# An antibody Fv against a C-type lysozyme inhibitor domain

The chemical problem at this site was its mixed character. Aromatic and aliphatic side chains on the target's strands lay among lysines, acidic residues and a glycine-rich loop, so a binder had to cover nonpolar surface while still providing partners for charges and exposed backbone. The target was a C-type lysozyme inhibitor domain-containing protein from Hyphomicrobiales.

Target sequence: MEQEGKFLGLLNGALIWKADGRSILLSNGTESVLRLTPPTQEADVTIRVPGAESVDRQTVRYTCGDKTVDAEYINAGPVSIARLTIGDDFVVAANVLSGSGAKYAGGRYIWWAKGNEAMLYDLYRGTDADGIACVPAP

Starting Fv: VH: QVQLQESGPGLVAPSQSLSITCTVSGFSLTGSIVNWVRQPPGKGLEWLGMIWDKGIIYYNSALKSRLSISKDNSKSQVFLKMNSLHTDDTARYYCARDSIFDSIYWGQGTTLTVSS VL: DIVLTQSPASLSASVGETVTITCRASGNVFRGLAWYQQKQGKSPQLLVYYAYALQDGVPSRFSGSGSGTQYSLKINSLQPDDFGSYYCQHAYTTPDTFGGGTKLEIK

The two are predicted to dock like this:
């Protein structure tokens, strides 16, 4: 909103533009007056699940020691996935075999949820490494 | 070669306390959920509680005031304590383990009789 | 708490028959459902976990299926050693709960 107003105001004069990395510099011929940077890159992915009547989504924020994890649990018929934001990292984890709770595997991580808690395991630390205990944030 | 073995007192008087030890081998308690389950004679199975890593413990809500679960990772042992025993606590008591990479494994169970 | 309702409560069948035991959950357990066999005087033996995963050493004539709130255990080509009691259990969330059991008797 506010940024759009500033952008539109600068377009009233004669403009020259030039690429600068991910940005475009607009100029009035003597100085650069505006830097245009595209939004952070992201993409949508659509997954169609045969036979699913609805999609259930729940997001839970966890405190995992010094980290914050946002888990979006997505359930559609027989399919269960979790979108995990782990500090600055992001993975999509698929539900896998478990004796108890729900285990999700994605990239280097195992996310094991049961009750109100979860354990975050980082497989780069080895299979004997302790997980990080995660509790719902207030 | 995952093994769990329960050991307990066998016979205890009412109002006394129970202590059962689950000794495990062939796996690490780190990365495991260990459950306690009991079965009264001729009846079904009742979950008592579980212990996970990092101090995560859950109890059957009806029994919570009388139960305590703890473990010692270095000894590969999990402990169940139950206070104020009633004759209705007569049952076979089992420990069962679930882990990050495995399925569920059960011990053979140990019988507790609560009787005068 | 999630209540598990098993049916039938008892079942008689002949050797060689195929039988199916069902377990209905009062809420979604997301395939966090296990099946156990228990013979008289013995501990429960895990047959199936995660609704369909066969425990090591369990014959392939046992199979589990289901999702959501409806689950089944199927035993093909029933053998004399298969009689006993069968229990379902959910371990998806806390507390874990068990079904009331199904007694399988061979005719």
């Amino acid at each position: 909103m506010e940024q759009e107003g500033k952008f539109l105001g600068l377009l009233n004069g004669a403009l020259i533009w030039k690429a600068d990395g991910r940005s475009i510099l607009l100029s009035n011929g003597t100085e650069s007056v505006l830097r245009l940077t595209p939004p952070t890159q992201e993409a949508d992915v659509t997954i169609r699940v045969p036979g699913a009547e609805s999609v259930d989504r729940q997001t839970v924020r966890y405190t995992c020691g010094d980290k914050t994890v946002d888990a979006e649990y997505i359930n559609a018929g027989p399919v269960s996935i979790a979108r995990l934001t782990i500090g600055d990292d992001f993975v999509v984890a698929a539900n896998v075999l478990s004796g108890s709770g729900a285990k999700y595997a994605g990239g280097r991580y195992i996310w094991w949820a049961k009750g109100n808690e979860a354990m975050l395991y980082d497989l780069y630390r080895g299979t004997d490494a302790d997980g990080i205990a995660c509790v719902p944030a207030p | 070669q995952v093994q769990l073995q329960e050991s307990g007192p066998g016979l205890v008087a009412p109002s006394q306390s129970l202590s059962i030890t689950c000794t495990v081998s062939g796996f690490s308690l780190t990365g495991s959920i260990v459950n306690w389950v009991r079965q009264p004679p001729g009846k079904g199975l009742e979950w008592l509680g579980m212990i996970w890593d990092k101090g995560i413990i859950y109890y059957n809500s009806a029994l919570k005031s009388r139960l305590s679960i703890s473990k010692d990772n270095s000894k590969s042992q999990v402990f169940l304590k139950m206070n104020s025993l009633h004759t209705d606590d007569t049952a076979r008591y089992y420990c069962a383990r679930d882990s990050i990479f495995d399925s569920i494994y059960w011990g053979q169970g140990t019988t507790l009789t609560v009787s005068s | 708490d999630i209540v598990l309702t098993q049916s039938p409560a008892s079942l008689s069948a002949s050797v060689g028959e195929t039988v199916t035991i069902t377990c209905r959950a009062s809420g979604n357990v997301f395939r966090g459902l296990a099946w156990y066999q228990q013979k008289q005087g013995k501990s429960p033996q895990l047959l199936v976990y995660y609704a369909y995963a066969l425990q090591d050493g369990v014959p392939s004539r046992f199979s589990g299926s289901g999702s959501g709130t409806q689950y089944s255990l199927k035993i093909n080509s029933l053998q004399p050693d298969d009689f006993g009691s069968y229990y379902c259990q959910h371990a998806y969330t806390t507390p874990d709960t068990f079904g009331g059991g199904t007694k399988l008797e061979i005719k």

Nothing here was measured: the structures were predicted, and each change in binding reflects how the model judged that variant's interface. Numbering runs sequentially along each chain, with no antibody scheme applied. Binder residues carry VH or VL, and unprefixed residues belong to the target. Each mutant was made from and compared with the current lead, initially the starting Fv.

## The central strands and their edges

VH I100L + VL T93I + VL D96Q was a far poorer predicted binder, and the model could not place it reliably. VH I100, in CDR-H3, had rested against I110, W112 and Y121, with its backbone hydrogen-bonded to K103. In CDR-L3, VL D96 had formed a salt bridge with K114, while VL T93 only grazed the target. Losing the charge or moving the branch point of the isoleucine could each have been costly.

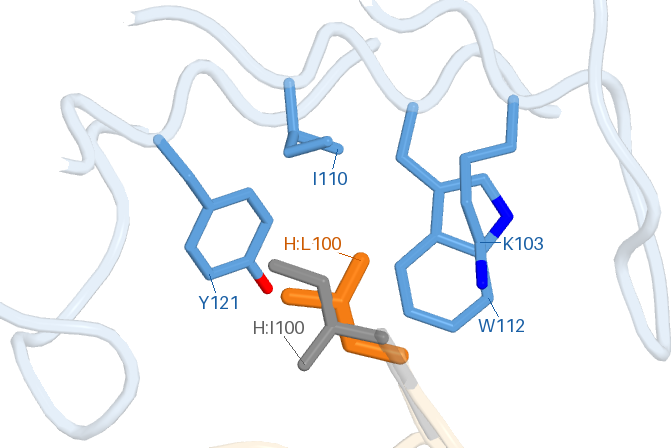
VH I100L beside K103, I110, W112 and Y121, with the old side chain gray, the new one orange and target residues blue. Throughout, dashed lines are the polar contacts of just the one model drawn; only those that persist from model to model count as bonds in the text.

VH T30L + VH N35W + VL Y92H was predicted to be neutral, and the lead stayed. In CDR-H1, VH L30 reached D128 as well as D130, whereas VH W35 only brushed G99 and S100. VL H92 gained a backbone hydrogen bond with G115, and VH W52 bonded to Y121. However, the bonds from VH D98 to the S100 side chain and from VH I100 to K103 disappeared, so gains and losses may have cancelled.

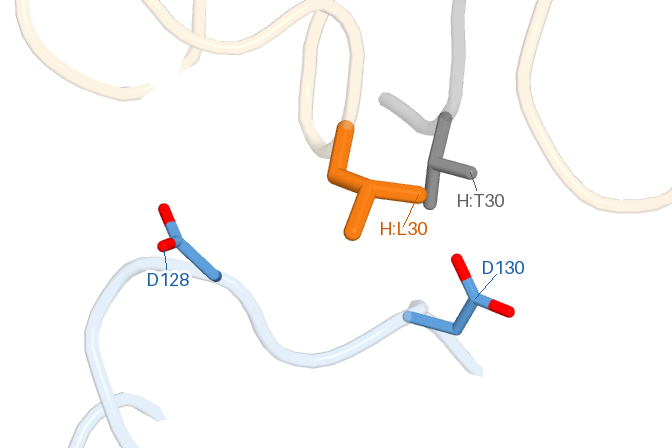
VH T30L next to D128 and D130.

With VL Y49F + VL A91Q, predicted binding was weaker. Framework residue VL 49 covered L97 with or without its hydroxyl. In CDR-L3, VL Q91 kept the backbone bond with G101 and added one to K114, but lay against G99 instead of S100. VH D98 lost its hold on the S100 side chain and W112, suggesting that glutamine crowded the loop.

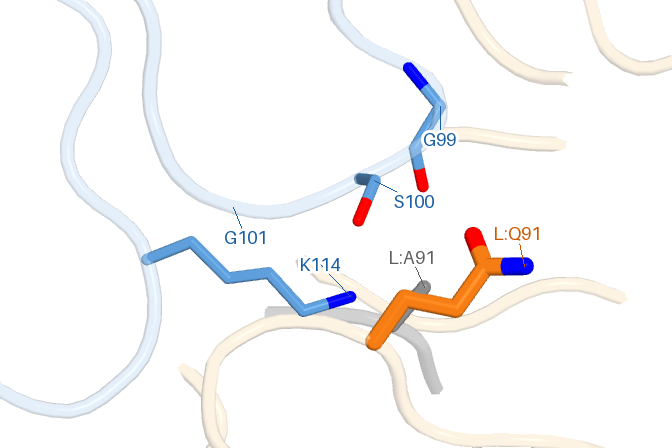
VL A91Q with G99, S100, G101 and K114.

## The N95–K103 stretch

VL Y50D + VL D96P gave a large predicted loss and no dependable docking arrangement. VL Y50, in CDR-L2, had hydrogen-bonded to N95 and covered L97, a nonpolar neighbour ill suited to aspartate. Proline removed the salt bridge with K114 and would also constrain CDR-L3. Both VL D96 replacements fared badly, though neither was tested alone.

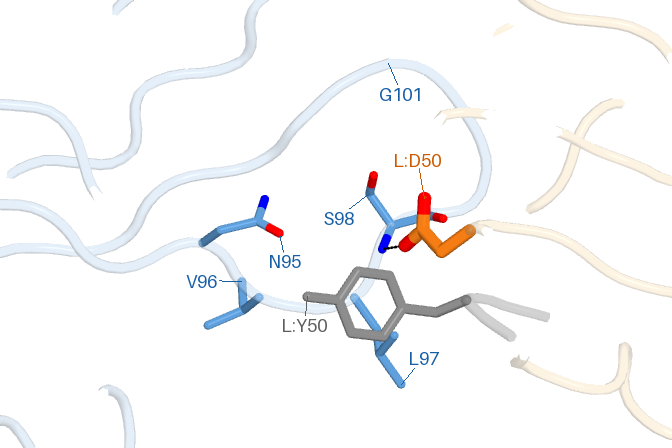
VL Y50D near N95, L97 and S98.

VH D98Q + VH D102Y was far less likely to bind, by the model, which found no convincing complex. VH D98 had bonded to the backbone of G99 and S100, touched W112 and paired with K103. VH D102 had only skimmed K103. I would suspect VH D98Q, since a longer, neutral amide could hardly reproduce that close polar network.

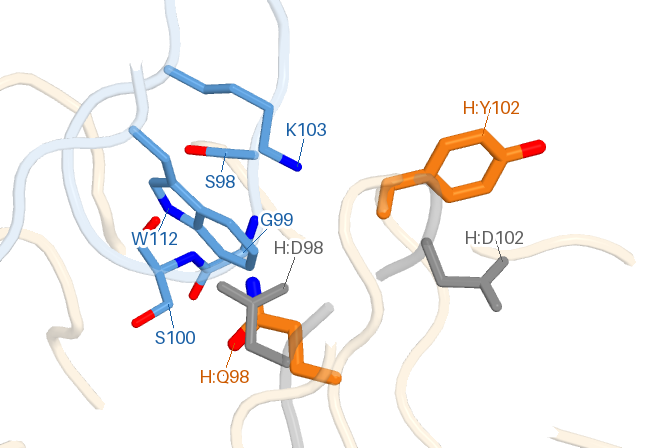
VH D98Q + VH D102Y near G99, S100, K103 and W112.

VH I33W + VL R31Y + VL Y50S was predicted to be deleterious. VL Y31 lost the arginine's bond to the P78 backbone, and VL S50 traded N95 for the S98 backbone while still touching L97. VH W33 spanned W112 and K114, where isoleucine had met only W112. The Fv shifted, and VH W52 left both residues, perhaps displaced by the new indole.

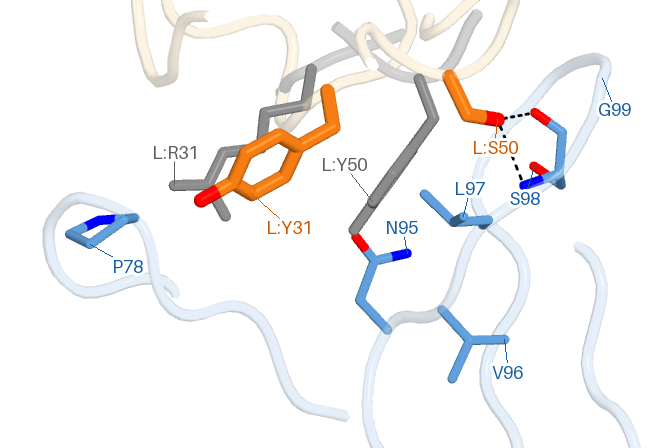
VL Y50S + VL R31Y with P78, N95, L97 and S98.

## W112, Y121 and the acidic loop

VH T30I + VH K54N + VL Y92T made a poorer predicted binder. In CDR-H2, VH N54 still touched M119 and A133 but could not replace the lysine's salt bridge with D130. VH I30 only skirted that acidic loop, and VL T92 stayed peripheral. With leucine tolerated earlier at VH 30, the missing charge seemed the likelier cause.

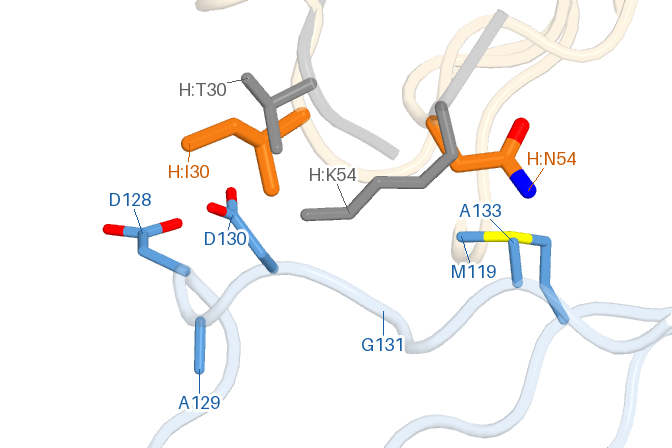
VH K54N + VH T30I beside M119, D128, D130 and A133.

Predicted binding fell sharply with VH I33S + VH S99W + VL T93H, and no trustworthy orientation emerged. Serine offered little to replace VH I33 against W112. VH S99 had bonded to K103 through its backbone, and tryptophan there may have been too bulky for the CDR-H3 conformation. VL T93 had little contact to lose.

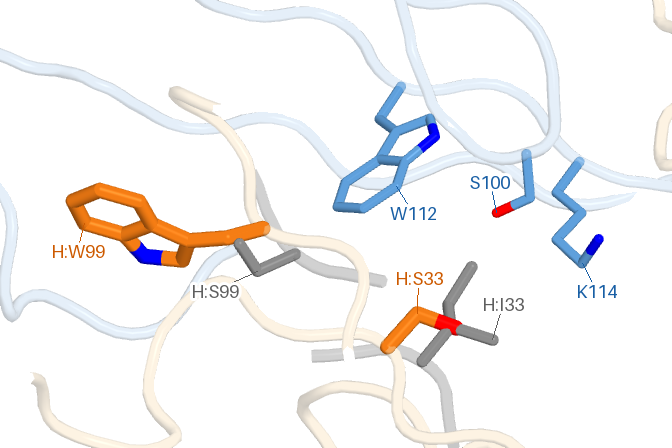
VH I33S + VH S99W near S100, W112 and K114.

VH T30S + VH G31I brought a predicted gain and became the current lead. VH S30 stayed against D130 and bonded to the D128 backbone. Where glycine had scarcely reached the target, VH I31 now packed against Y121 and D128. VH W52 also bonded to Y121, while the VH I100 bond to K103 and the VH D53 contact with M119 were lost. Covering the tyrosine ring with an aliphatic side chain plausibly helped.

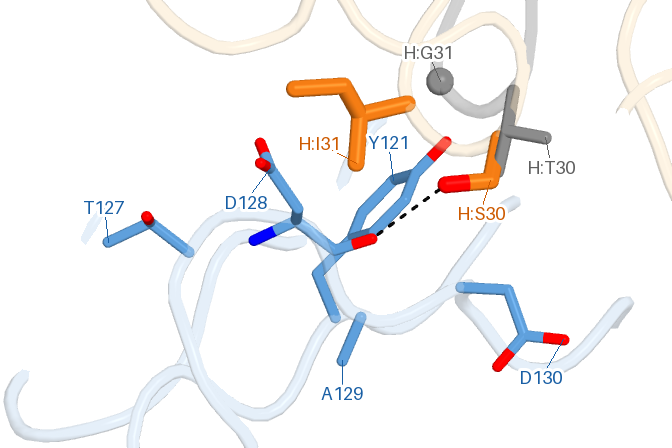
VH T30S + VH G31I with Y121, D128 and D130.

VH I100V + VH F101Y + VL G32I was more likely to bind, by the model, and all three changes were carried forward. VH V100, β-branched like isoleucine, kept I110, W112 and Y121 and recovered the backbone bond to K103. VH Y101 lay on L123 and T127 as phenylalanine had. In CDR-L1, VL I32 met S100 and G101, where glycine had made no steady contact. CDR-H1 let go of D128, and VH S30 bonded to D130 instead. The new VL packing was an attractive explanation, but it was never isolated.

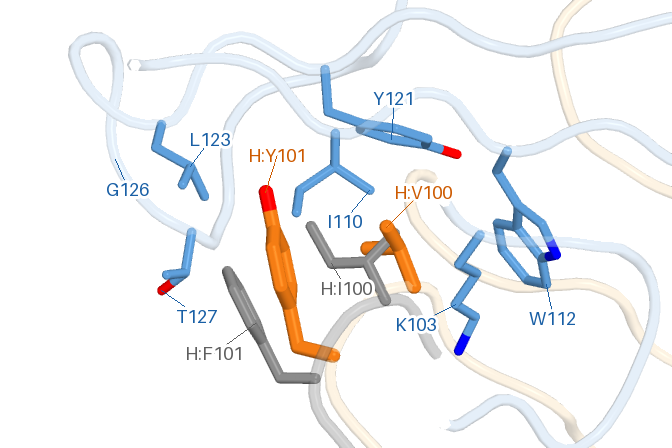
VH I100V + VH F101Y against K103, I110, W112, Y121, L123 and T127.

## Around S100 and K114

VH D53S + VL A91L was a predicted loss. Serine removed a negative charge close to D130, which might have been expected to help, but hardly touched M119 or Y121. VL L91 kept S100 and G101 but lost the backbone bond to K114 present in the current lead, and VL T94 also left K114. As with glutamine, a larger residue at VL 91 seemed to disturb its neighbours.

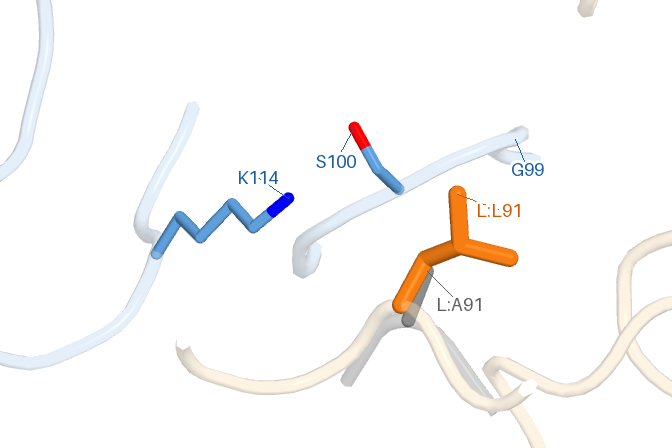
VL A91L beside G99, S100 and K114.

VH I33N + VH D102E + VL Y52Q was predicted to be strongly deleterious. VH N33 still touched W112, though with a polar amide, while VH E102 made no steady contact and VL Q52 gave up L97. VH Y101 gained D128 and A129, but VH W52 left W112, VH I31 left Y121 and VH S30 lost its bond to D130. The reduced nonpolar packing probably outweighed the additions.

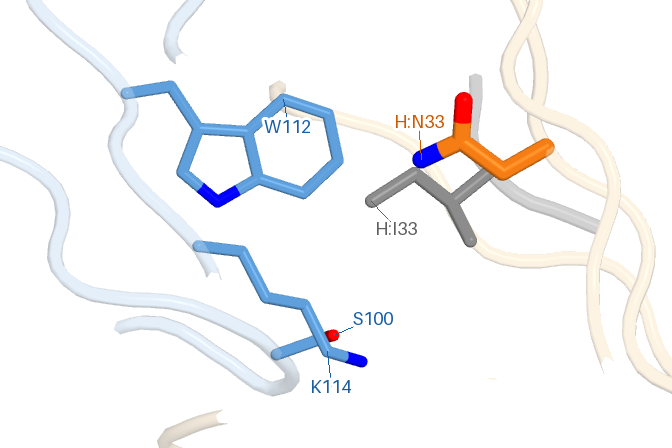
VH I33N near S100, W112 and K114.

## The heavy-chain loops from Y121 to E117

For VH I31L + VH S99E + VH S103T, predicted binding was stronger, and this became the current lead. VH L31 still covered Y121, VH E99 kept the backbone bond to K103, and VH 103 remained away from the target. The contacts did not explain the gain. Glutamate might have suited the nearby lysine, but no salt bridge appeared.

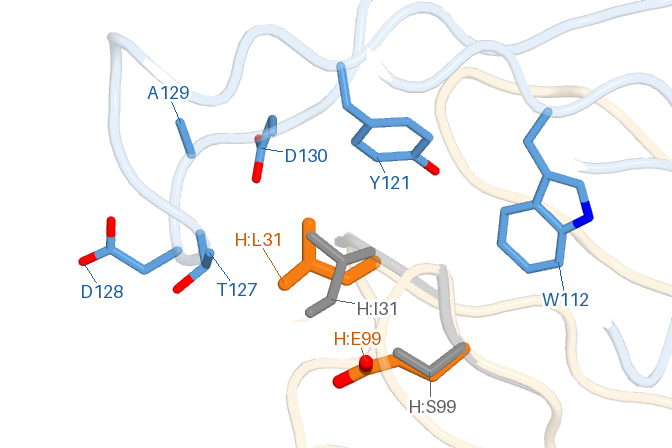
VH I31L + VH S99E with W112, Y121 and D128.

VH I56K + VL I32F + VL T94Q was a much poorer predicted binder. VH K56 turned packing against E117 into a salt bridge, but the Fv moved. VL F32 left S100 and reached A113 and G115, while VL Q94 lost K114. VH L31 came off Y121, VH W52 came off W112, and VH S30 lost D130. The bulky phenyl ring may have forced the shift, for which new charge pairs did not compensate.

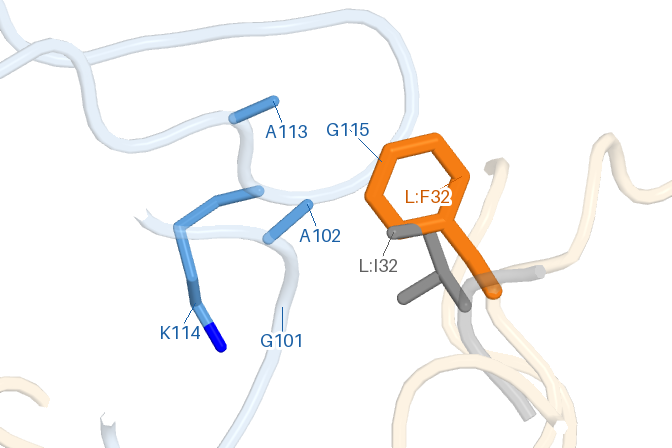
VL I32F near G101, A113 and G115, with the old binder laid onto the new pose.

VH I56Y + VH I104Y + VL Y52F produced a large predicted loss, with the complex left uncertain. The original residues had touched E117, G99 and L97, respectively. Phenylalanine should still have suited L97, so crowding by either new tyrosine seemed more plausible, though no contacts were available to check this.

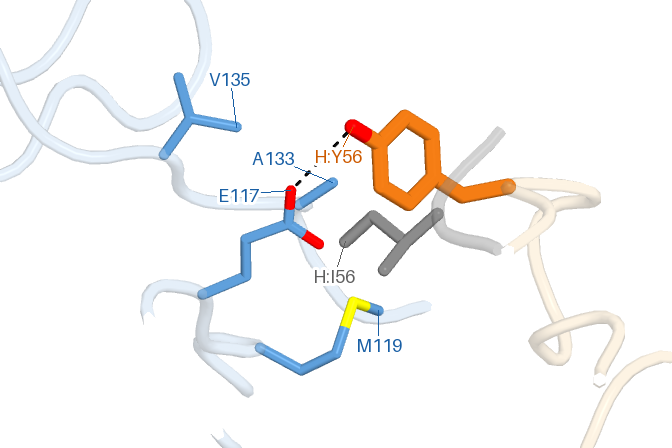
VH I56Y near E117, M119 and A133.

## The whole interface

The best design carried VH T30S + VH G31L + VH S99E + VH I100V + VH F101Y + VH S103T + VL G32I. It was a far better predicted binder than the starting Fv, with a confidently modelled interface.

Final Fv: VH: QVQLQESGPGLVAPSQSLSITCTVSGFSLSLSIVNWVRQPPGKGLEWLGMIWDKGIIYYNSALKSRLSISKDNSKSQVFLKMNSLHTDDTARYYCARDEVYDTIYWGQGTTLTVSS VL: DIVLTQSPASLSASVGETVTITCRASGNVFRILAWYQQKQGKSPQLLVYYAYALQDGVPSRFSGSGSGTQYSLKINSLQPDDFGSYYCQHAYTTPDTFGGGTKLEIK

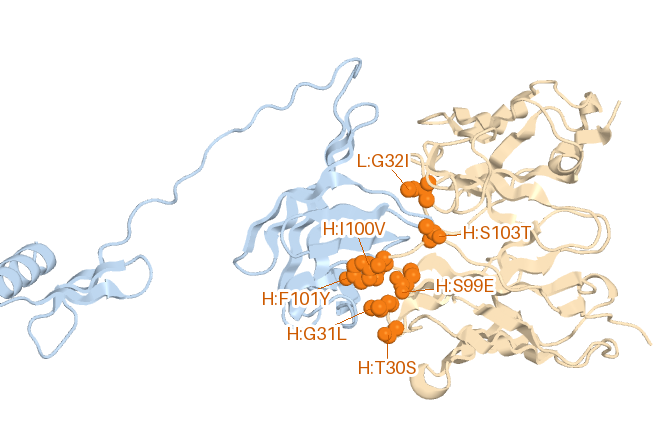
The final complex, with the target pale blue, the binder pale orange and side chains that differ from the start as orange spheres.

The predictions favored close nonpolar cover of I110, W112 and Y121, using aliphatic residues at VH 31 and VH 33, a β-branched one at VH 100, and VH W52 seated on W112. Aromatics suited L123 at VH 101 and L97 at VL 49, 50 and 52. The G99–G101 loop was best served by VH D98 bonding to its backbone, VL I32 alongside and a small residue at VL 91. The favored designs also kept VL D96 paired with K114, VH K54 with D130, and VH Y58 bonded to N116 and E117.

Because changes came in groups, these preferences remained inferences. The predictions argued against removing those charges, putting polar residues at VH 33, or adding bulk at VH 33, VH 56, VL 32 or VL 91. Every modelled complex that drew VH W52 off W112 was a predicted loss, whatever contacts it gained elsewhere.